# Nanobody mutations against a Tol-pal thioesterase

The target is the Tol-pal system-associated acyl-CoA thioesterase from Gammaproteobacteria.

Target sequence: MCKEFSFNWPVRVYYEDTDAGGVVYYANYLKFYERARTEALRAAGFSQETLRNEENTIFVVSNINVSYRRPARLDDKLIVSLNIIKMARSYLIFQQQITCDDLLLSTAEVKVACVNADTMKPCQIPAQMQEKLTSLTV

Starting nanobody (numbered sequentially) and first reference: EVQLVESGGGLVQPGGSLTLSCAASGFTLGEGLMAWYRQAPGKKRELVAYIEVNGSPNYMKSVKGRFTISRDNAKNSVYLQMNSLRAEDTAVYYCAALDLDTERKYWGQGTLVTVSS

Computed backbone of the complex, before any changes:
């Protein structure tokens, strides 16, 4: 049974995101996806700084699979979405999309591991976070 | 066999710069977490900076704006550019890697950085 936490984050494409032809560099899609994940956790009450300082925890991408269907272009207003499709003991799997005017541009599946900052060992997702993310599932 | 070999440590004056290098063998940088830790005399080893599989750099507050972590996948190497060095940056700096699939972690031998006037 899949648990779902969903979130959307808007991104405007600027010159700095694009090549000379006004097309977004593939590497910058990863930045858009990462910003959305960061903002989703912040909206749930968990900043990266407080997780590190209070829970001795960092979250790191351990695997990412991206499909590029259509280019994003200069001045597009994108919606970067995510759902948490799996919450294991020590990792999360996000399913993410980038759309522009409801047109699908890219998809990603992202595995994010929870790591203890002092020992550099995988660790359990903080119980407070598991509880909060579960309570926000629609 | 996984090996991490640090280089670039030395004596530098306050305000100076150093570049630390970590050459990895037996470990592909795109497959795990790479980090720099440091240990000052009489203190616990602390995380300084890390770079994720996707290339995203992250810094501890004490070094943000002064240090830059980077990765060169072709050379299988990670770097730490240290600018505006202070006496409190004096420490042995360790390169570390975590293979997130096997959960094995690896440490280099360390390289000493001394910041002294």
């Amino acid at each position: 049974m899949c648990k779902e936490f969903s979130f959307n984050w808007p991104v405007r494409v600027y010159y700095e995101d694009t090549d000379a032809g006004g097309v977004v560099y593939y590497a910058n899609y990863l930045k858009f996806y990462e910003r959305a994940r960061t903002e989703a956790l912040r909206a749930a009450g968990f900043s990266q700084e407080t997780l590190r300082n209070e829970e001795n925890t960092i979250f790191v991408v351990s695997n990412i699979n991206v499909s590029y269907r259509r280019p994003a272009r200069l001045d597009d207003k994108l919606i970067v979405s995510l759902n948490i499709i799996k919450m294991a003991r020590s990792y999360l799997i996000f399913q993410q999309q980038i759309t522009c005017d409801d047109l699908l541009l890219s998809t990603a599946e992202v595995k994010v591991a929870c790591v203890n900052a002092d020992t550099m060992k995988p660790c359990q997702i903080p119980a407070q976070m598991q509880e909060k993310l579960t309570s926000l599932t629609v | 066999e996984v090996q991490l070999v640090e280089s670039g440590g030395g004596l530098v004056q306050p305000g100076g710069s150093l570049t630390l290098s970590c050459a990895a063998s037996g470990f592909t940088l795109g497959e795990g977490l790479m980090a720099w830790y440091r240990q000052a005399p009489g203190k616990k080893r602390e995380l300084v900076a890390y770079i994720e599989v996707n290339g995203s750099p992250n810094y501890m507050k004490s070094v943000k704006g002064r240090f830059t972590i980077s990765r060169d996948n072709a050379k299988n190497s990670v770097y730490l550019q240290m600018n505006s060095l202070r006496a409190e940056d004096t420490a042995v700096y360790y390169c570390a890697a975590l293979d997130l699939d096997t959960e094995r972690k690896y440490w280099g031998q360390g390289t000493l950085v001394t910041v002294s006037s």

All structures and effects on binding below are a prediction model's estimates, and none has been measured.

1. Would E52L make the binder better? Probably not; it looks far worse. In the binder's CDR2, E52 rests on target V60 and hydrogen-bonds to the backbone of target V61. Leucine's side chain cannot make that bond, which may explain why the mutant has no reliable placement on the target.

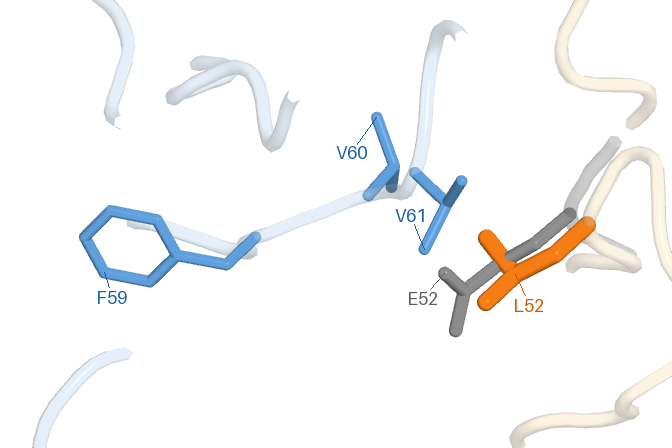
E52L laid onto the reference pose near target F59, V60 and V61, with the old side chain gray, the new one orange and target residues blue. Only one of the repeated predictions is pictured each time, with dashes for its possible hydrogen bonds; a bond that most other predictions lack is treated as absent in the text.

2. Does the L33I mutant bind more tightly or more loosely than the reference? Far more loosely, the prediction says. L33 in CDR1 lies against target V60 and M120, whereas the mutant's binding position is uncertain. Isoleucine is similarly hydrophobic but branches nearer the backbone, so shape appears to matter here.

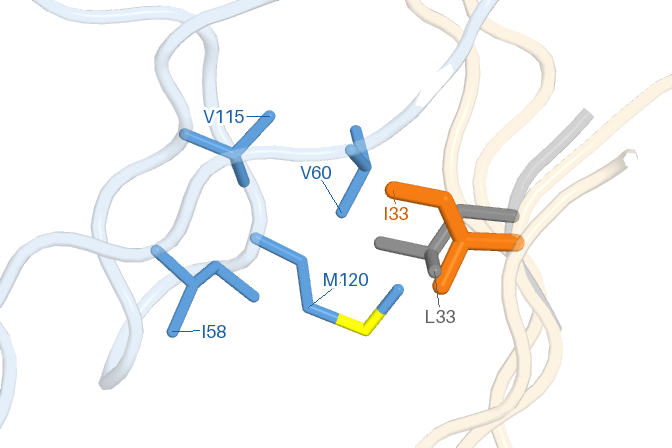
L33I beside target I58, V60, V115 and M120.

3. Is L33W a poorer binder than the reference? Yes, it is predicted to be poorer. A broad ring replaces the leucine touching target V60 and M120, and again no dependable arrangement emerges. Together, these mutants suggest that being nonpolar is not enough at this position.

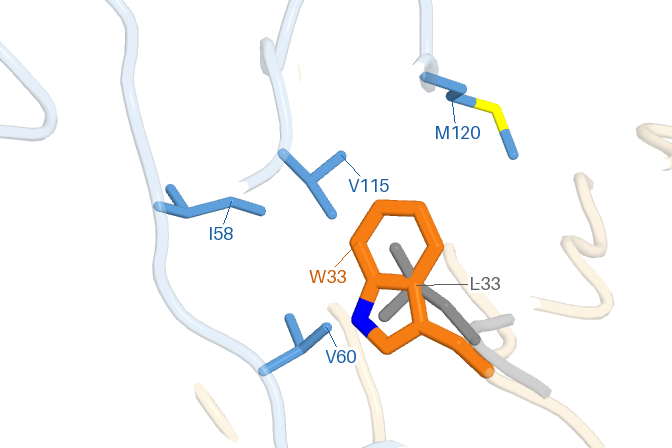
L33W beside target I58, V60, V115 and M120.

4. Would V53L improve the binder? Probably not; it looks worse. V53 in CDR2 sits against S62 on a target strand. The longer leucine may fit less easily there, though the modelled complex is too uncertain to show this.

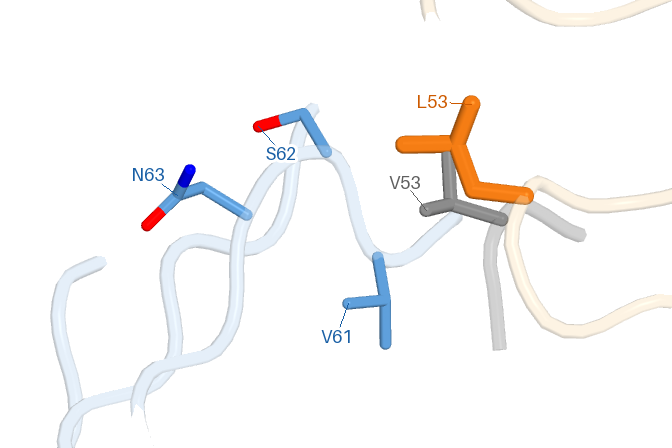
V53L near target V61, S62 and N63.

5. Does L98R tighten or loosen binding? It is expected to loosen it greatly. L98 in CDR3 nestles among target V115, M120 and P122, all nonpolar. The arginine mutant cannot be placed with confidence, plausibly because this patch offers nothing to compensate a charge.

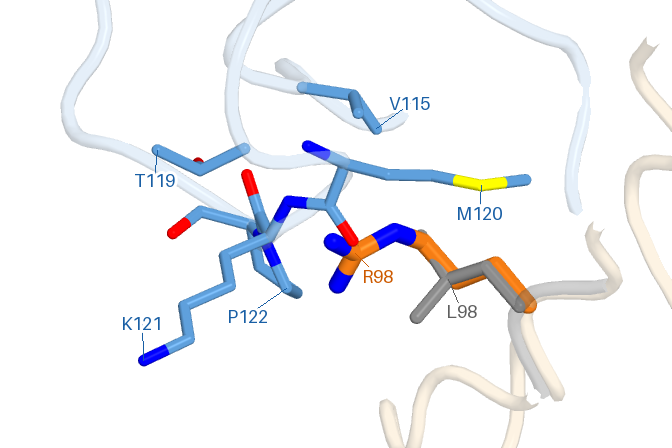
L98R laid onto the reference pose near target V115, M120 and P122.

6. Is E52D a poorer binder than the reference? No, it is predicted to be better. Aspartate keeps this CDR2 position's contact with target V60 and its hydrogen bond to the V61 backbone, and now also presses against V61. The shorter side chain probably allows a closer fit while preserving the polar group that leucine lacks. E52D becomes the reference.

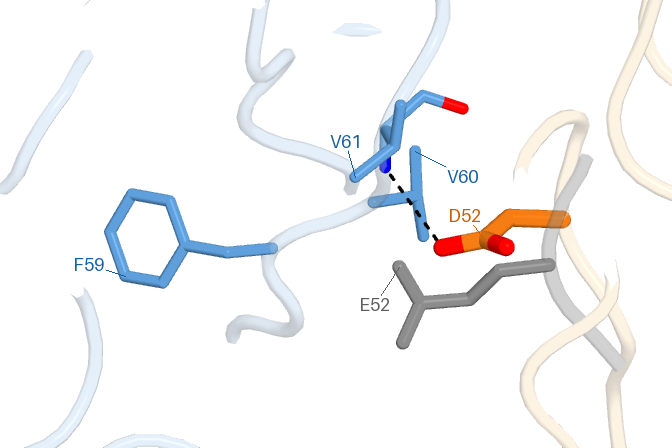
E52D beside target F59, V60 and V61.

7. Would A97L make the binder better? Probably not; it looks unchanged. Both alanine and leucine at this CDR3 position only graze target M120, so the extra bulk seems to add little to the interface. The reference keeps A97.

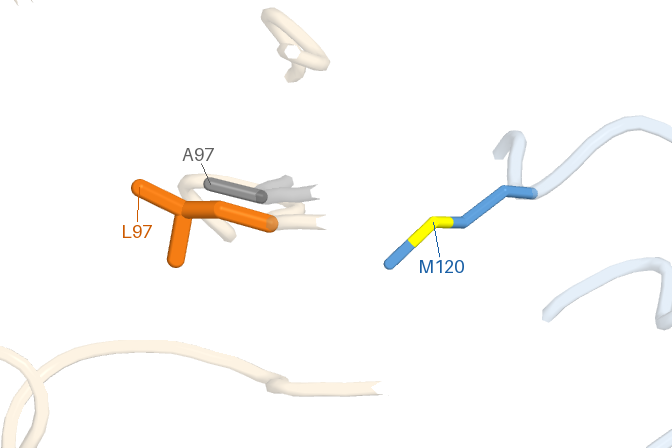
A97L near target M120.

8. Does E103L bind more tightly or more loosely than the reference? More loosely, according to the model. Either residue at this CDR3 position touches target P122. Binder L47 gains packing and a backbone hydrogen bond with target R52, but binder L98 loses its contact with P122. That loss may outweigh the gain, although the contacts do not settle it.

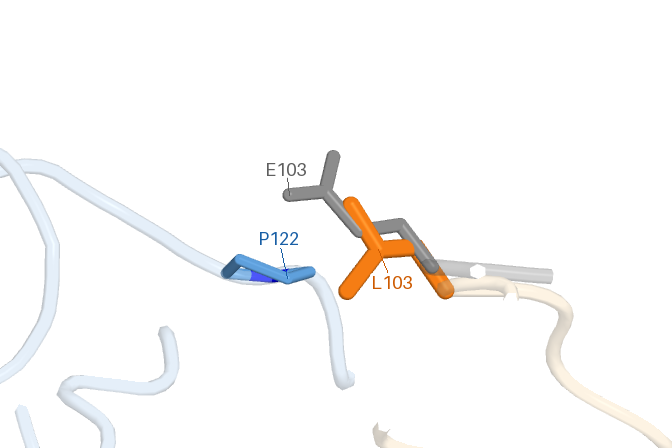
E103L beside target P122.

9. Is L100R a poorer binder? Yes, it is predicted to be much poorer. L100 in CDR3 covers target V60 and S62, and with arginine no convincing complex is found. As at binder position 98, a charge seems ill suited to replacing hydrophobic packing.

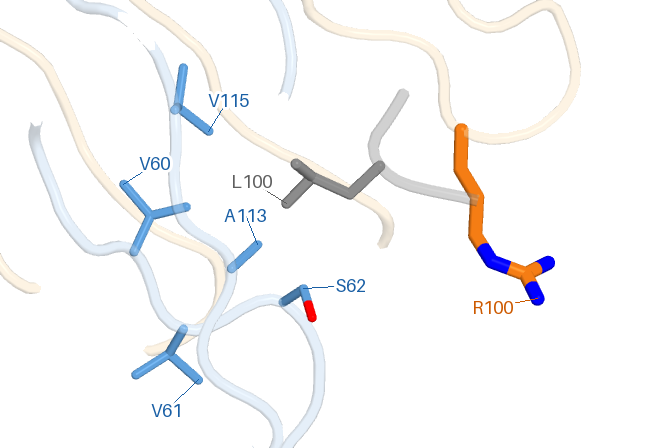
L100R laid onto the reference pose near target V60, S62, A113 and V115.

10. Would K105S improve the binder? Probably, yes. K105 in CDR3 hydrogen-bonds to the backbone of target T119 but brings its positive charge near target K121. Serine gives up that bond and touches target M120. Elsewhere, binder L33 reaches target V115, binder L47 gains packing and a backbone hydrogen bond with target R52, and binder L100 leaves target V60. Relief of charge repulsion is a likely contributor. K105S joins the reference.

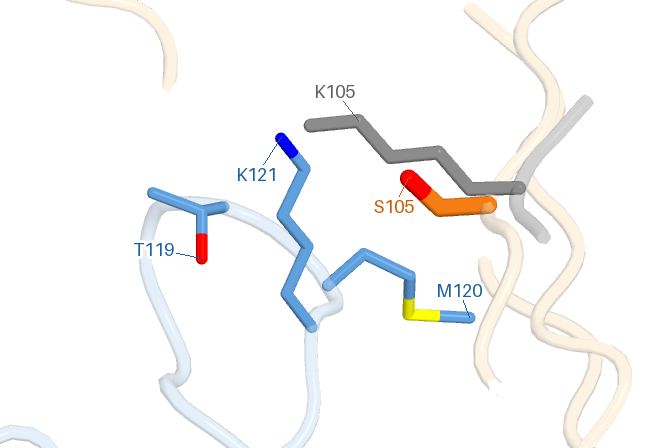
K105S beside target T119, M120 and K121.

11. Does S56D+A96E tighten or loosen binding? Predicted binding is far looser. S56 in CDR2 only brushes target E34, while A96 in CDR3 sits against target M120. The double mutant has no trustworthy pose. Aspartate could repel E34, and glutamate could crowd the nonpolar M120, but neither mutation can be blamed individually.

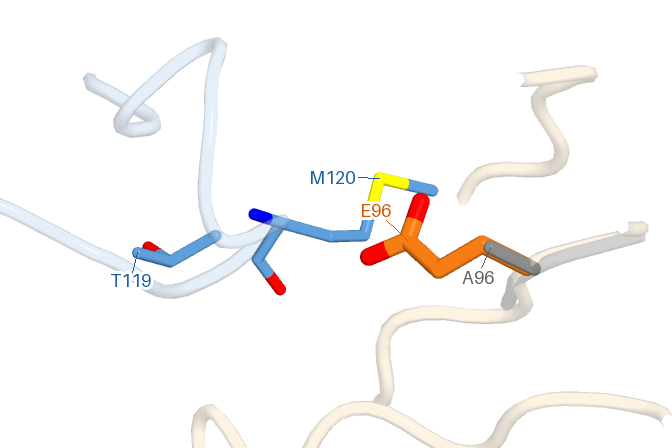
A96E laid onto the reference pose near target T119 and M120.

12. Is V53F+N54W a poorer binder than the reference? Yes, it is expected to be poorer. In CDR2, W54 reaches target L30 and I64 as well as V61, which asparagine already touches. However, F53 loses valine's backbone-to-backbone hydrogen bond with target V61 and its contact with S62. Binder D52 loses its own bond to V61 and its contact with target V60, and binder L33 leaves target V115. The large rings together may push the loop off the target strand.

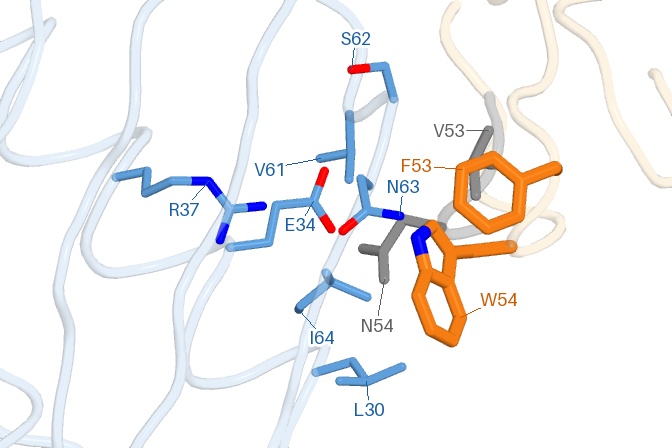
V53F+N54W near target L30, V61, S62 and I64.

13. Would L100F make the binder better? Probably, yes. In the current reference, this CDR3 leucine touches only target S62, while phenylalanine spans V60, S62 and A113. The flat, uncharged ring appears to cover these target strands more fully, even though binder W107 loses contact with target M120. L100F is carried forward.

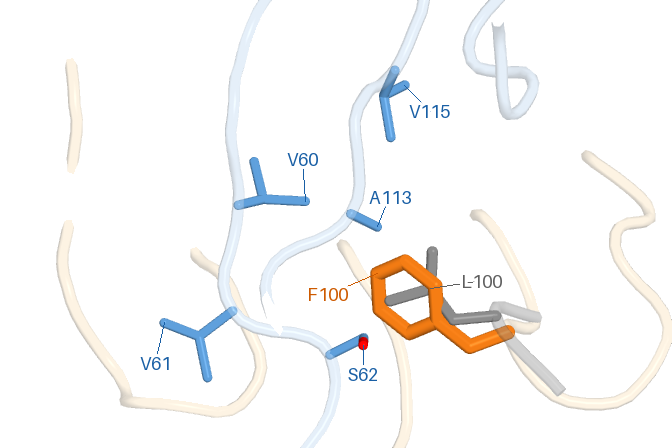
L100F beside target V60, S62, A113 and V115.

14. Does S105K bind more tightly or more loosely than the reference? More loosely, in the prediction. Restoring lysine in CDR3 recovers the hydrogen bond to target T119 and keeps contact with M120, but again places a positive charge beside target K121. Binder M60 gains target R52, while binder A35 and L47 lose target M120 and A117, respectively. This supports the inference that lysine's bond does not repay its charge.

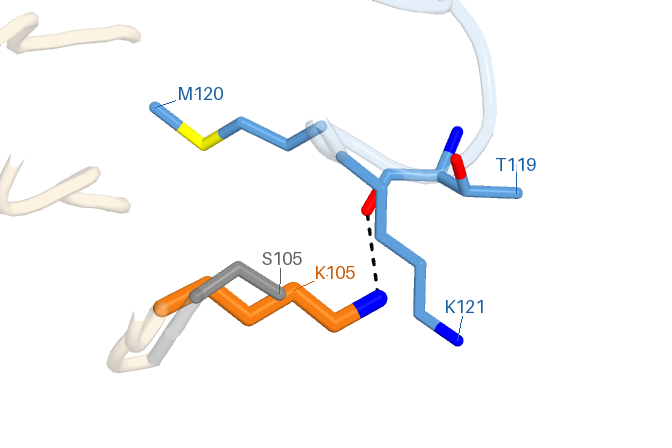
S105K beside target T119, M120 and K121.

15. Is N54A+P57T a poorer binder? No, it is modelled as a better one. In CDR2, A54 keeps asparagine's contact with target V61 and adds I64, while neither P57 nor T57 touches the target consistently. A small nonpolar residue may suit that hydrophobic spot, but replacing proline could also affect the loop, so the credit belongs to the pair. Both enter the reference.

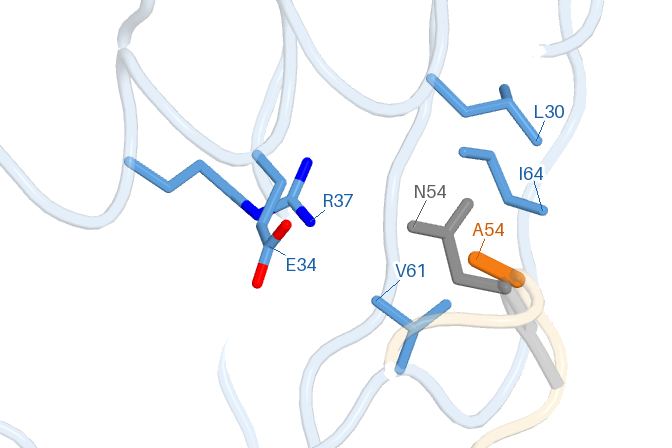
N54A near target L30, V61 and I64.

16. Would A54Y improve the binder? Probably not; it looks worse. Tyrosine retains this CDR2 position's contacts with target V61 and I64, adds N63 and hydrogen-bonds to the I64 backbone. Binder W107 also reaches target T119. Yet binder D52 loses target V60 and its bond to V61, and binder L47 loses target A117. As in the mutant carrying W54, extra bulk seems to buy new contacts at the expense of a more valuable hydrogen bond.

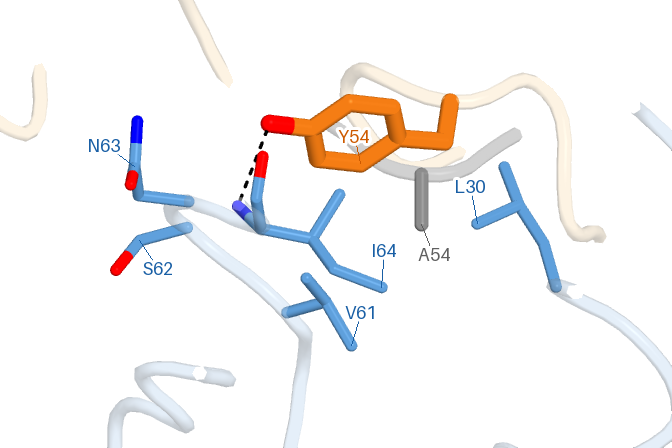
A54Y beside target V61, N63 and I64.

17. Does S56D+F100V tighten or loosen binding? It is predicted to loosen it. In CDR2, D56 forms a salt bridge with target R37 but also presses against the like-charged target E34, which serine only skims. In CDR3, V100 keeps target S62 but loses the ring's contacts with V60 and A113. Binder L47 also leaves target A117. Repulsion, reduced coverage or both could be responsible.

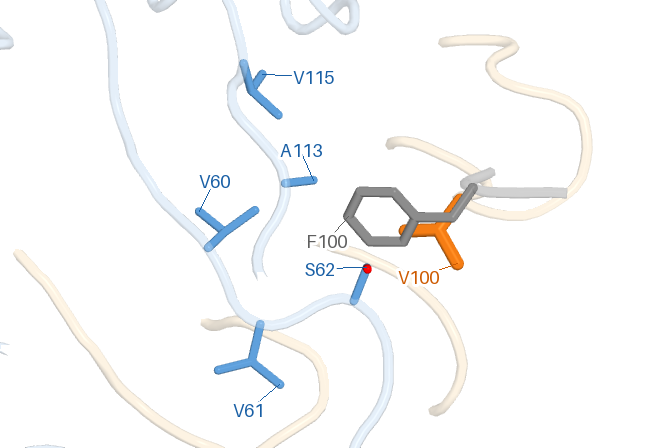
F100V beside target V60, S62, A113 and V115.

18. Is N58D a poorer binder than the reference? No, it is predicted to be about equivalent. N58 in CDR2 scarcely reaches target R52, and aspartate makes no lasting contact despite its opposite charge. The position seems peripheral, and the reference keeps N58.

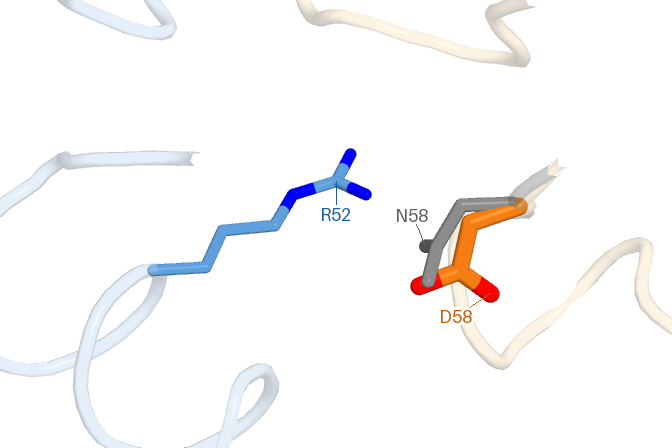
N58D near target R52.

The best design in the series carries E52D+N54A+P57T+L100F+K105S and is predicted to bind far better than the starting nanobody.

Final sequence: EVQLVESGGGLVQPGGSLTLSCAASGFTLGEGLMAWYRQAPGKKRELVAYIDVAGSTNYMKSVKGRFTISRDNAKNSVYLQMNSLRAEDTAVYYCAALDFDTERSYWGQGTLVTVSS

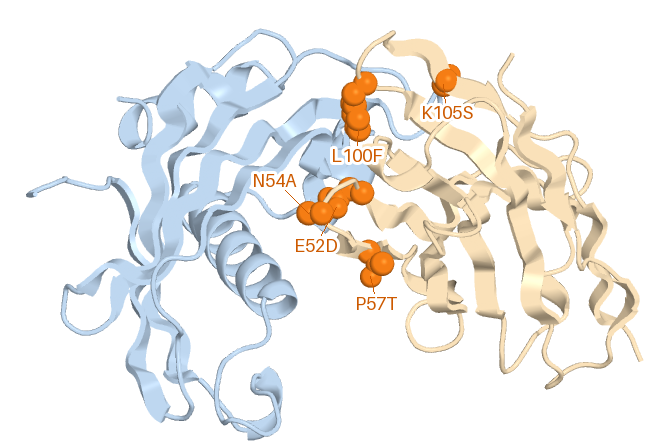
The final complex, with the target pale blue, the binder pale orange and side chains that differ from the start as orange spheres.

What does this target want from a binder? The predictions favor well-fitted hydrophobic cover over target V60, A113, V115, M120 and P122. On the binder, that means leucine at 33 and 98 and phenylalanine at 100, with A35, Y37 and A96 also gathered around target M120. Framework residues extend the modelled interface, with L47 against target R52 and K44 forming a salt bridge with target D118.

Along the target strand at V61, the predictions favor a compact CDR2: aspartate at 52 to bond with the target backbone, valine at 53 pairing backbone to backbone, and a small residue such as alanine at 54. In CDR3 they prefer glutamate over leucine at 103, and neutral serine at 105. They disfavor reshaping binder L33, putting charges against the hydrophobic patch, placing lysine beside target K121, and adding CDR2 bulk that costs the hydrogen bonds to target V61.